The target is a class I SAM-dependent methyltransferase, or a domain of one: MNDLDIFLKLLNNYLEKFNTLSGKYDRTINNYLELESLIDEYSSFIINTRNQEMWEKLQQQENCDLNQLIVSLREKSSRCVAIMEKYRALKLLSGVVEMTDYFKNIESCIAKEFGSFQITSNSKVLLVGSGSFPMTPLLIAKRTGAEVVGIDIDDEAIELGLGVVERLGTGLNIRLEKVSVENLDFTKDATHIICSSTVKEKYNILEQLHTLTNDNVVVAIRYGDQLKSLFNYPSKEVDKQKWNKIDDILRPDDVFDIELYRKV

The starting binder is a nanobody, numbered sequentially along its chain: EVQLQASGGGLVQAGGSLRLSCAASRSISSLRPMGWYRQAPGKQRELVASIFSSRYTFYPDSVKGRFAISRDNAENTVYLQMNSLKPEDTAVYYCNTREGFDKQFWGQGTQVTVSS

A model of the two together, with the target as the first chain:
Amino acid sequence: MNDLDIFLKLLNNYLEKFNTLSGKYDRTINNYLELESLIDEYSSFIINTRNQEMWEKLQQQENCDLNQLIVSLREKSSRCVAIMEKYRALKLLSGVVEMTDYFKNIESCIAKEFGSFQITSNSKVLLVGSGSFPMTPLLIAKRTGAEVVGIDIDDEAIELGLGVVERLGTGLNIRLEKVSVENLDFTKDATHIICSSTVKEKYNILEQLHTLTNDNVVVAIRYGDQLKSLFNYPSKEVDKQKWNKIDDILRPDDVFDIELYRKV
Amino acid sequence: EVQLQASGGGLVQAGGSLRLSCAASRSISSLRPMGWYRQAPGKQRELVASIFSSRYTFYPDSVKGRFAISRDNAENTVYLQMNSLKPEDTAVYYCNTREGFDKQFWGQGTQVTVSS
């Protein structure tokens, strides 16, 4: 069995584990440790340069079974990330963890996410795909004092996220709404918009935003190409008559990269 | 400021049941967790039940399956149904809610005594 066959078997094993663990979510924290361990392992796998080299070799073989595996891995791993956010929210809301310990963990986890994106206290920031544990909106509101609105279409994500904001967001200018970008008044005034890497429709949303936003907006698209596309929805070509890509922030030690867009 | 008043404690034989009530002085958002804690003599206060919204309840293993927390937002009241009581459940029971991450509001305690 050659190295590419072993690598392909490893990918199929991850898919099986994601399928199994996503089925164990029962709206409690009973099964969170197994999923946390898997996500940590997969994240390390995704950023490993030897695995990226192996991925490039596998891509060269052109295999229709590989395309099905890629789509399945992306969909199932993204679902498991959403479930892991639910577990994190439930742990916070249960009251079994001391708030000071949890607060320290949140601050230590967030420190690396702001890259080259310039947000100030006068900014109006929209997060598309804020999720069940809205870490990015909370960090932005805490660090900058900006007005922050997070949106998601998942009922459970918004309910859990609102609980998290009530517990961690006291005194911060942050709120969550269950709504799409076109049905939110805040969209027209947003100065910065961030699309989560796991939002499948993020490039369709980017097209919509061209008519919904003012001319000064900056849009950040979180994405993952190559090996990272097994954990994120990949980049797509945009209409260059509407959107100018002003930066592409590659992050070799993280599971997603960032594209920045302004209107033409 | 919210004031919480716990009631419904008493003496009960092992295997019996009690229902505790916690009345709030005003409406509390369903997005704020409410909880029941207990403290036995010489021990630290411990969580025994917590509720967030009508959908999410949490229990430590020591009471799971025996205790049930519920919430009536129209009456500003939280209940703890305690079934299959054991002598180890003997404690003063307190209700609690939180505002943000470091501000807590505690009720007066109610004594539960479980005789063998």
């Amino acid at each position: 069995m050659n190295d590419l066959d072993i690598f392909l078997k490893l990918l199929n094993n991850y898919l099986e584990k994601f399928n199994t663990l996503s089925g164990k979510y029962d709206r409690t924290i009973n099964n969170y440790l197994e999923l946390e361990s898997l996500i940590d392992e997969y994240s390390s796998f995704i950023i490993n340069t030897r695995n990226q080299e192996m991925w490039e070799k596998l891509q060269q073989q052109e295999n229709c079974d590989l395309n099905q595996l890629i789509v399945s891995l992306r969909e199932k791993s993204s679902r498991c990330v959403a479930i892991m956010e639910k577990y994190r929210a439930l742990k916070l809301l249960s009251g079994v963890v001391e708030m000071t310990d949890y607060f320290k963990n949140i601050e230590s986890c967030i420190a690396k996410e702001f890259g080259s994106f310039q947000i100030t206290s006068n900014s109006k920031v929209l997060l598309v795909g804020s999720g069940s544990f809205p870490m990015t909106p909370l960090l932005i509101a805490k660090r900058t004092g900006a007005e922050v609105v997070g949106i998601d279409i998942d009922d459970e994500a918004i309910e859990l996220g609102l609980g998290v904001v009530e517990r961690l967001g006291t005194g911060l200018n942050i709120r969550l709404e269950k709504v799409s970008v076109e049905n939110l008044d805040f969209t027209k005034d947003a100065t910065h918009i961030i699309c989560s890497s796991t939002v499948k429709e993020k490039y369709n949303i980017l097209e919509q935003l061209h008519t919904l936003t003012n001319d000064n907006v900056v849009v950040a698209i979180r994405y993952g190409d190559q090996l990272k596309s097994l954990f994120n929805y990949p980049s797509k070509e945009v209409d260059k008559q509407k959107w100018n890509k002003i930066d592409d922030i590659l992050r070799p030690d993280d599971v997603f990269d960032i594209e920045l867009y302004r209107k033409v | 400021e919210v004031q919480l008043q716990a009631s419904g404690g008493g003496l009960v034989q092992a295997g019996g049941s009690l229902r505790l009530s916690c009345a709030a002085s005003r409406s509390i958002s369903s997005l704020r967790p409410m909880g029941w804690y207990r403290q036995a003599p010489g021990k630290q206060r411990e969580l025994v039940a917590s509720i967030f919204s009508s959908r999410y309840t949490f229990y430590p293993d020591s009471v799971k399956g025996r205790f049930a927390i519920s919430r009536d937002n129209a009456e500003n009241t939280v209940y703890l149904q305690m079934n299959s009581l054991k002598p180890e459940d003997t404690a003063v029971y307190y209700c609690n809610t939180r505002e943000g991450f470091d501000k807590q509001f505690w009720g007066q305690g109610t004594q539960v005594t479980v005789s063998s």

Every structure and outcome here reflects a computed prediction of the interface, not a laboratory measurement.

The first design combined Phe58→Asn in the binder's CDR2 with Gly100→Trp in CDR3. Phe58 had packed against the target's Leu90 and Ser94, while Gly100 had grazed its Glu166, Arg167 and Thr170. With these changes, the target was predicted to be engaged less well than by the starting binder. No reliable pose emerged. Losing a nonpolar ring or crowding the glycine's position could each have been responsible.

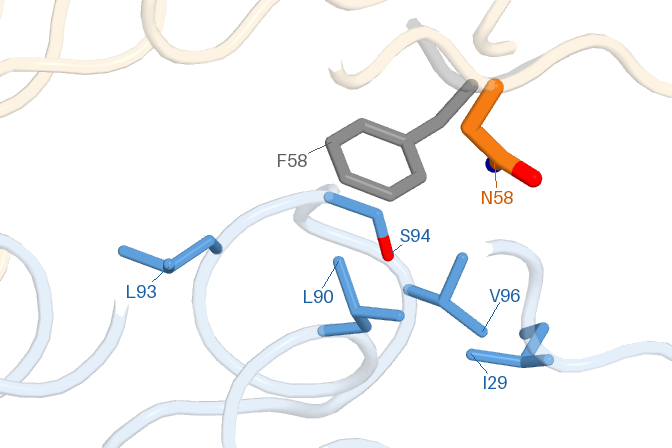
Phe58→Asn near the target's Ile29, Leu90, Leu93, Ser94 and Val96, with the old side chain in gray, the new one in orange and target residues in blue. In every panel, a dashed line is a polar contact in that particular model; the text counts only contacts that most of the models share.

The second design introduced Leu31→Pro in CDR1, with Glu99→Arg and Phe101→Asn in CDR3. Leu31 had rested on the target's Leu162, and Glu99 had skimmed its Thr170. Phe101 had lain against the target's Met99 and shared a backbone hydrogen bond with its Arg167. The predicted outcome for binding was a gain over the starting binder, and all three changes were carried forward. Pro31 covered both Leu162 and Glu166, although Arg99 and Asn101 only brushed Arg167. New salt bridges joined the binder's Arg55 to the target's Asp155 and the binder's Asp102 to Arg167. These contacts may have helped, but no single change could be credited.

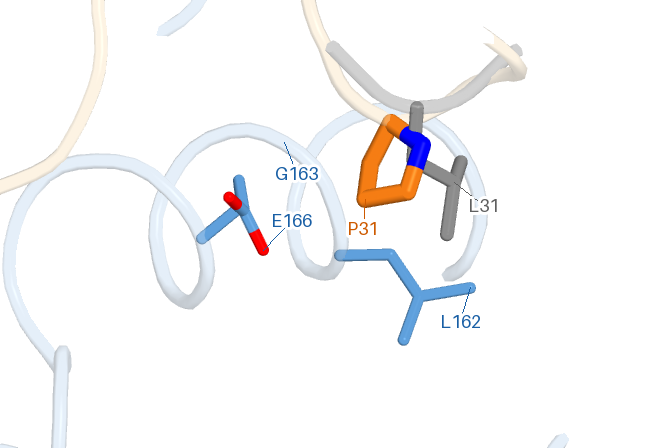
Leu31→Pro beside the target's Leu162, Gly163 and Glu166.

The third design tested Gly100→Met alone, where the glycine lay close to the target's Glu166, Arg167 and Thr170. The binder was expected to bind much less tightly than the best design so far. As with tryptophan here, it found no dependable pose. The site may have lacked room for a large side chain, or the loop may have needed glycine's backbone freedom.

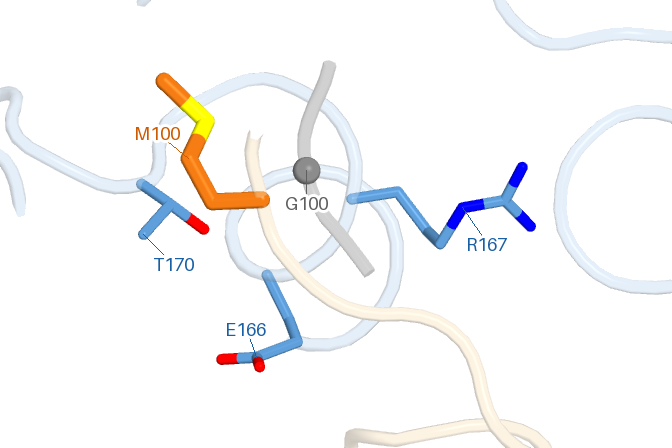
Gly100→Met with the target's Glu166, Arg167 and Thr170.

The fourth design carried Arg98→Asn in CDR3. The arginine had formed a salt bridge with the target's Glu98 and packed against its Arg167, despite their like charges. With this change, the modelled contact with the target weakened relative to the best design so far. Asn98 still lay against Arg167 but made no salt bridge. Losing that attraction apparently cost more than relieving the repulsion gained.

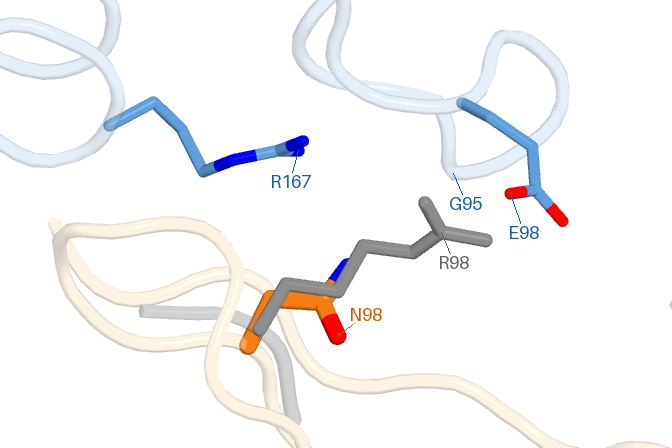
Arg98→Asn among the target's Gly95, Glu98 and Arg167.

The fifth design made the CDR3 change Asp102→Ile, replacing a salt-bridge partner of the target's Arg167. It was predicted to be detrimental to binding, compared with the best design so far. Ile102 had no consistent target contact, although the backbone of the binder's Gly100 gained a hydrogen bond to the target's Glu166. A nonpolar side chain presumably offered little in place of the charge pair.

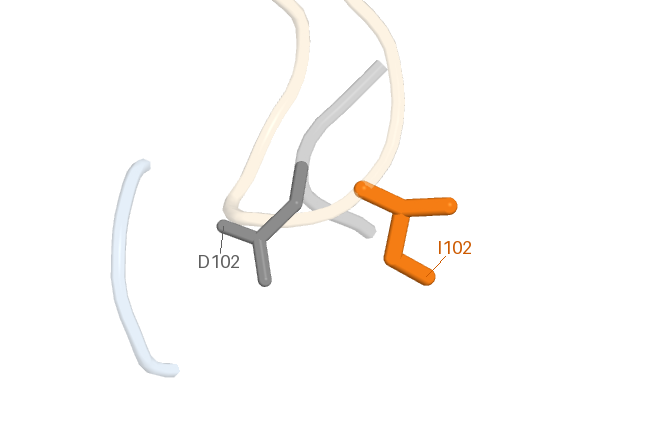
Asp102→Ile, with the old binder laid onto the new pose and no target residue close enough to be drawn.

The sixth design tested Phe52→Leu in CDR2. The ring had nestled against the target's Leu93, Glu159, Leu160 and Gly163, all in helices. With leucine in place, the target was predicted to be engaged far less well than by the best design so far. The complex had no trustworthy pose. A glycine leaves a hollow on a helix surface, and the broad ring probably filled this one as the shorter, branched leucine could not.

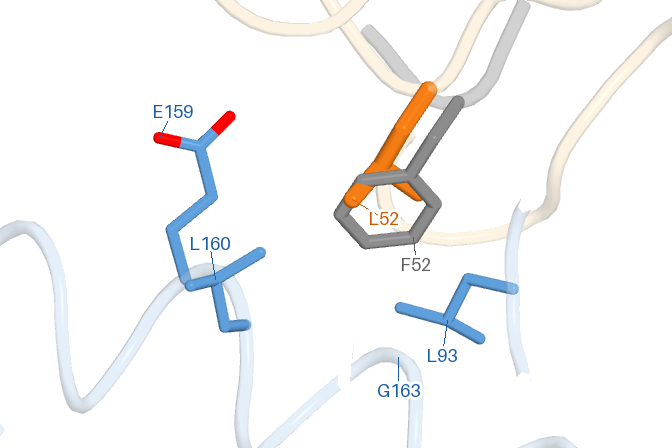
Phe52→Leu against the target's Leu93, Glu159, Leu160 and Gly163.

The seventh design paired Arg32→Val in CDR1 with Asp102→Ser. Arg32 had packed on the target's Glu166 and formed a salt bridge with it, as Asp102 had with the target's Arg167. Against the best design so far, the computed outcome for binding was a loss. Val32 made no lasting contact, and Ser102 only grazed the target's Met99 and Arg167. Removing two charge pairs was a plausible cause, though their shares could not be separated.

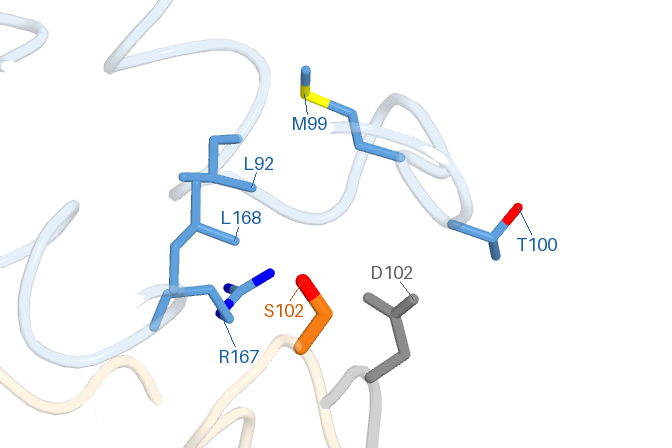
Asp102→Ser near the target's Met99, Thr100 and Arg167.

The eighth design carried Ser53→Gly in CDR2, where the serine had hydrogen-bonded to the target's Glu159. This binder was expected to bind more tightly than the best design so far, and the change was kept. Gly53 made only slight contact with Glu159, and the binder's Arg55 lost its bridge to the target's Asp155, while the binder's Phe58 gained packing on the target's Ile29. These contacts did not readily explain the gain. Glycine may have let CDR2 settle into a better fit.

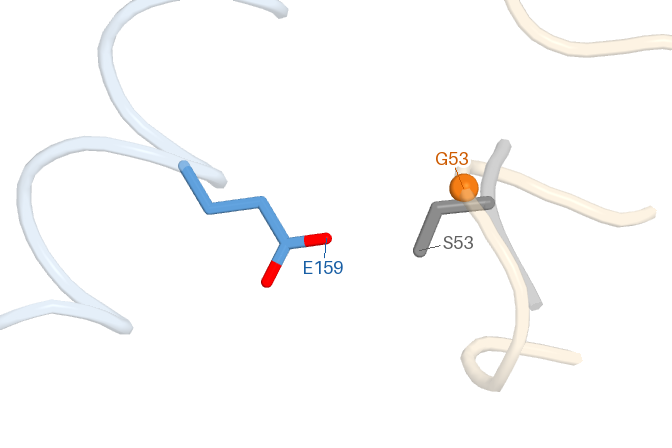
Ser53→Gly next to the target's Glu159.

The ninth design combined Pro31→Ile with Phe58→Tyr. Pro31 had rested on the target's Leu162 and Glu166, and Phe58 on its Ile29, Ser94 and Val96. With both changes applied, the predicted contact strengthened greatly over the best design so far, and both were carried forward. Each new residue kept the same partners. The binder's Asn101 gained a backbone hydrogen bond with the target's Arg167, while its Tyr56 stopped packing on the target's Glu159. Isoleucine may have fitted the helix better, or tyrosine's hydroxyl may have suited a partly polar edge, but the contacts left the size of the gain unexplained.

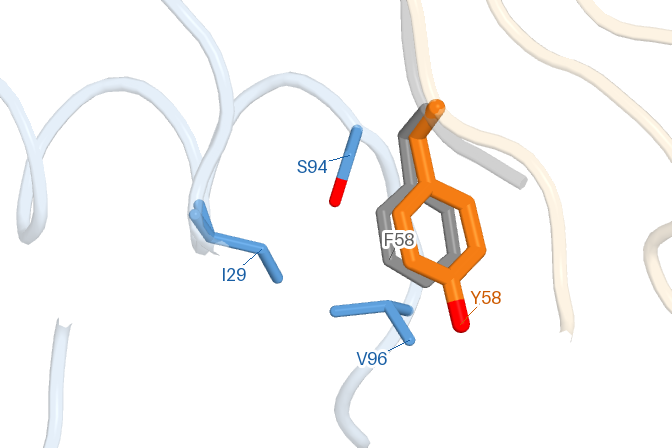
Phe58→Tyr beside the target's Ile29, Ser94 and Val96.

The tenth design joined Arg32→Tyr to Phe52→Leu. Arg32 had leaned on the target's Glu166, and Phe52 on its Leu93, Glu159, Leu160 and Gly163. Relative to the best design so far, the pair was predicted to be highly detrimental to binding. Tyr32 packed on Glu166 and hydrogen-bonded to it, but Leu52 reached only Leu93. The binder's Ile31 also lost the target's Leu162, and its Gly100 lost a backbone bond to Glu166. Leu52 was the likelier cause, having done similar harm alone.

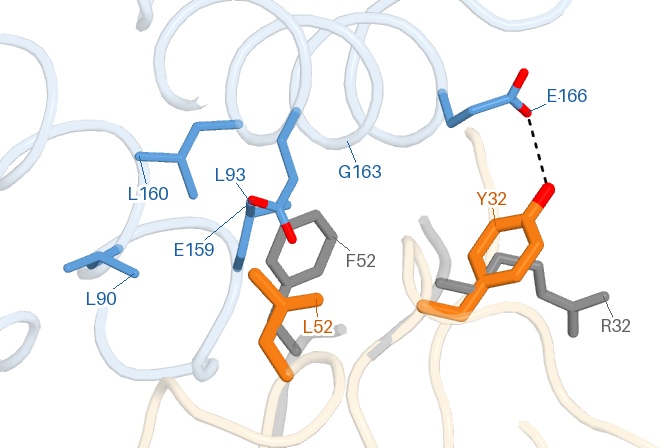
Phe52→Leu and Arg32→Tyr with the target's Leu93, Glu159, Leu160, Gly163 and Glu166.

The eleventh design introduced Tyr56→Ser and Tyr58→Leu in CDR2, along with Asp102→Glu. Tyr56 had packed against the target's Arg27, Leu90, Glu156 and Leu160, hydrogen-bonding to Glu156. Tyr58 had covered the target's Ile29, Ser94 and Val96, and Asp102 by now only brushed its Met99. The target was predicted to be engaged much more poorly than by the best design so far. Ser56 made just a hydrogen bond to the backbone of Arg27, Leu58 missed Val96, and Glu102 held no steady contact. The binder's Arg55 lost its salt bridge to the target's Glu159, though its Arg32 gained one to Glu166. Removing two rings probably stripped away too much packing.

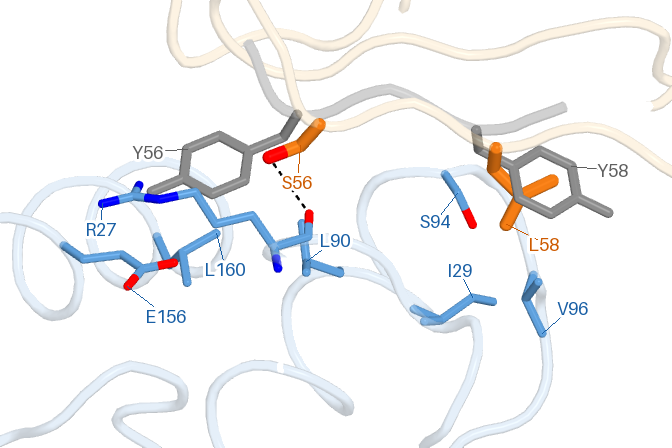
Tyr56→Ser and Tyr58→Leu near the target's Arg27, Ile29, Leu90, Ser94, Val96, Glu156 and Leu160.

The twelfth design paired Tyr56→Lys with Asp102→Glu, again replacing the ring that lay between the target's Arg27, Leu90, Glu156 and Leu160 and the aspartate near its Met99. The computed outcome for binding was a large loss against the best design so far. Lys56 kept much of the packing and formed salt bridges with the target's Glu156 and Glu159, but it brought a positive charge close to Arg27, and the binder's Arg55 lost its own bridge to Glu159. Glu102 again found no stable partner. New charge pairs seemed a poor substitute for the ring, although a cost from Glu102 could not be excluded.

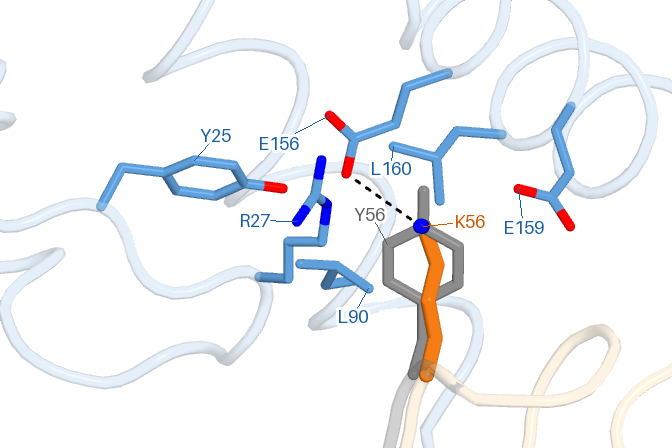
Tyr56→Lys among the target's Arg27, Leu90, Glu156, Glu159 and Leu160.

The thirteenth design combined Arg32→Leu, Phe52→Leu and Arg98→His. Arg32 had touched the target's Glu166, Phe52 had occupied the patch around its Gly163, and Arg98 had sat near its like-charged Arg167. The binder was expected to bind far less tightly than the best design so far. No convincing pose was obtained. Leu52 could have accounted for this by itself, so little was learned about the other changes.

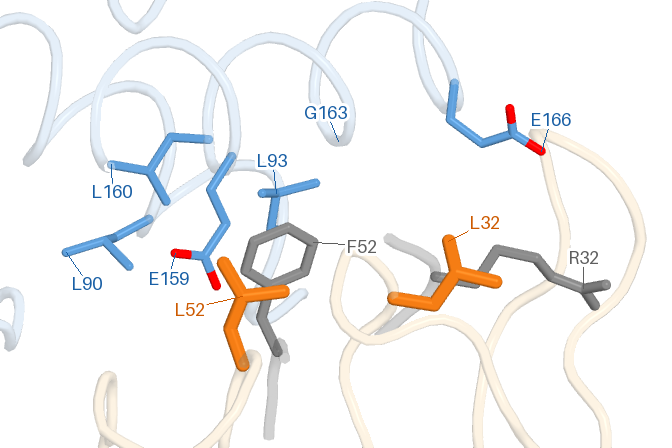
Phe52→Leu and Arg32→Leu with the target's Leu93, Glu159, Leu160, Gly163 and Glu166.

The fourteenth design carried Phe52→Leu, Arg98→Tyr and Asp102→Asn. The old residues had lain, respectively, on the target's Gly163 patch, near its Arg167 and lightly against its Met99. With these changes, the modelled contact weakened sharply relative to the best design so far. Tyr98 and Asn102 both packed on Arg167 and hydrogen-bonded to it, Asn102 also packed on Met99, and the binder's Arg32 gained a salt bridge to the target's Glu166. However, Leu52 again touched only the target's Leu93, and the binder's Gly100 and Asn101 lost their backbone bonds to Glu166 and Arg167. The added side-chain contacts apparently could not repay these losses.

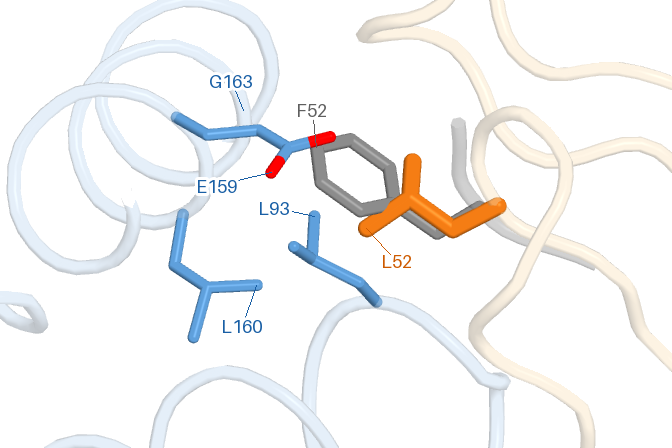
Phe52→Leu facing the target's Leu93, Glu159, Leu160 and Gly163.

The best design overall was the ninth, which differed from the start by Leu31→Ile, Ser53→Gly, Phe58→Tyr, Glu99→Arg and Phe101→Asn. It had a confidently modelled interface and was predicted to bind far better than the starting nanobody.

Its sequence was: EVQLQASGGGLVQAGGSLRLSCAASRSISSIRPMGWYRQAPGKQRELVASIFGSRYTYYPDSVKGRFAISRDNAENTVYLQMNSLKPEDTAVYYCNTRRGNDKQFWGQGTQVTVSS

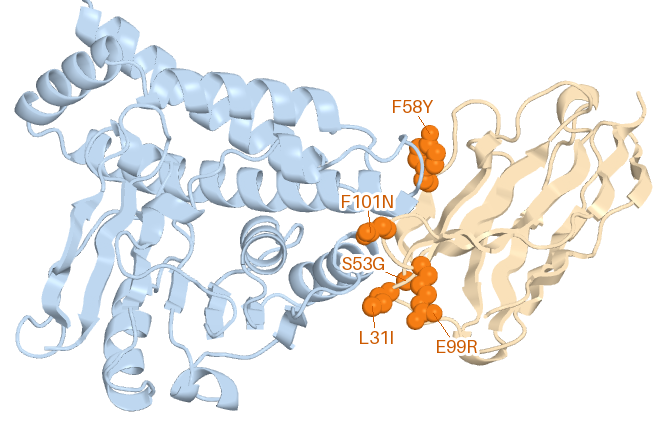
The whole final complex, with the target in pale blue, the binder in pale orange and the side chains that differ from the start as orange spheres.

Against this target, the predictions favored an interface built on three aromatic residues in the binder's CDR2: Phe52 over the target's Leu93, Leu160 and Gly163, Tyr56 against its Leu90 and Leu160 with a hydrogen bond to Glu156, and Tyr58 on its Ile29, Ser94 and Val96. The evidence was firmest for Phe52, the only one changed alone. Around these rings, the favored binder had glycine at 53, a positive Arg55 paired with the target's Glu159, a nonpolar Ile31 on its Leu162 and a long Arg32 against its Glu166. In CDR3, the predictions favored keeping Arg98, Gly100 and Asp102, with the backbone of positions 100 and 101 hydrogen-bonded to the target's Glu166 and Arg167. They argued against bulk at position 100 and against giving up any of the three rings, even in designs that gained salt bridges or hydrogen bonds in return.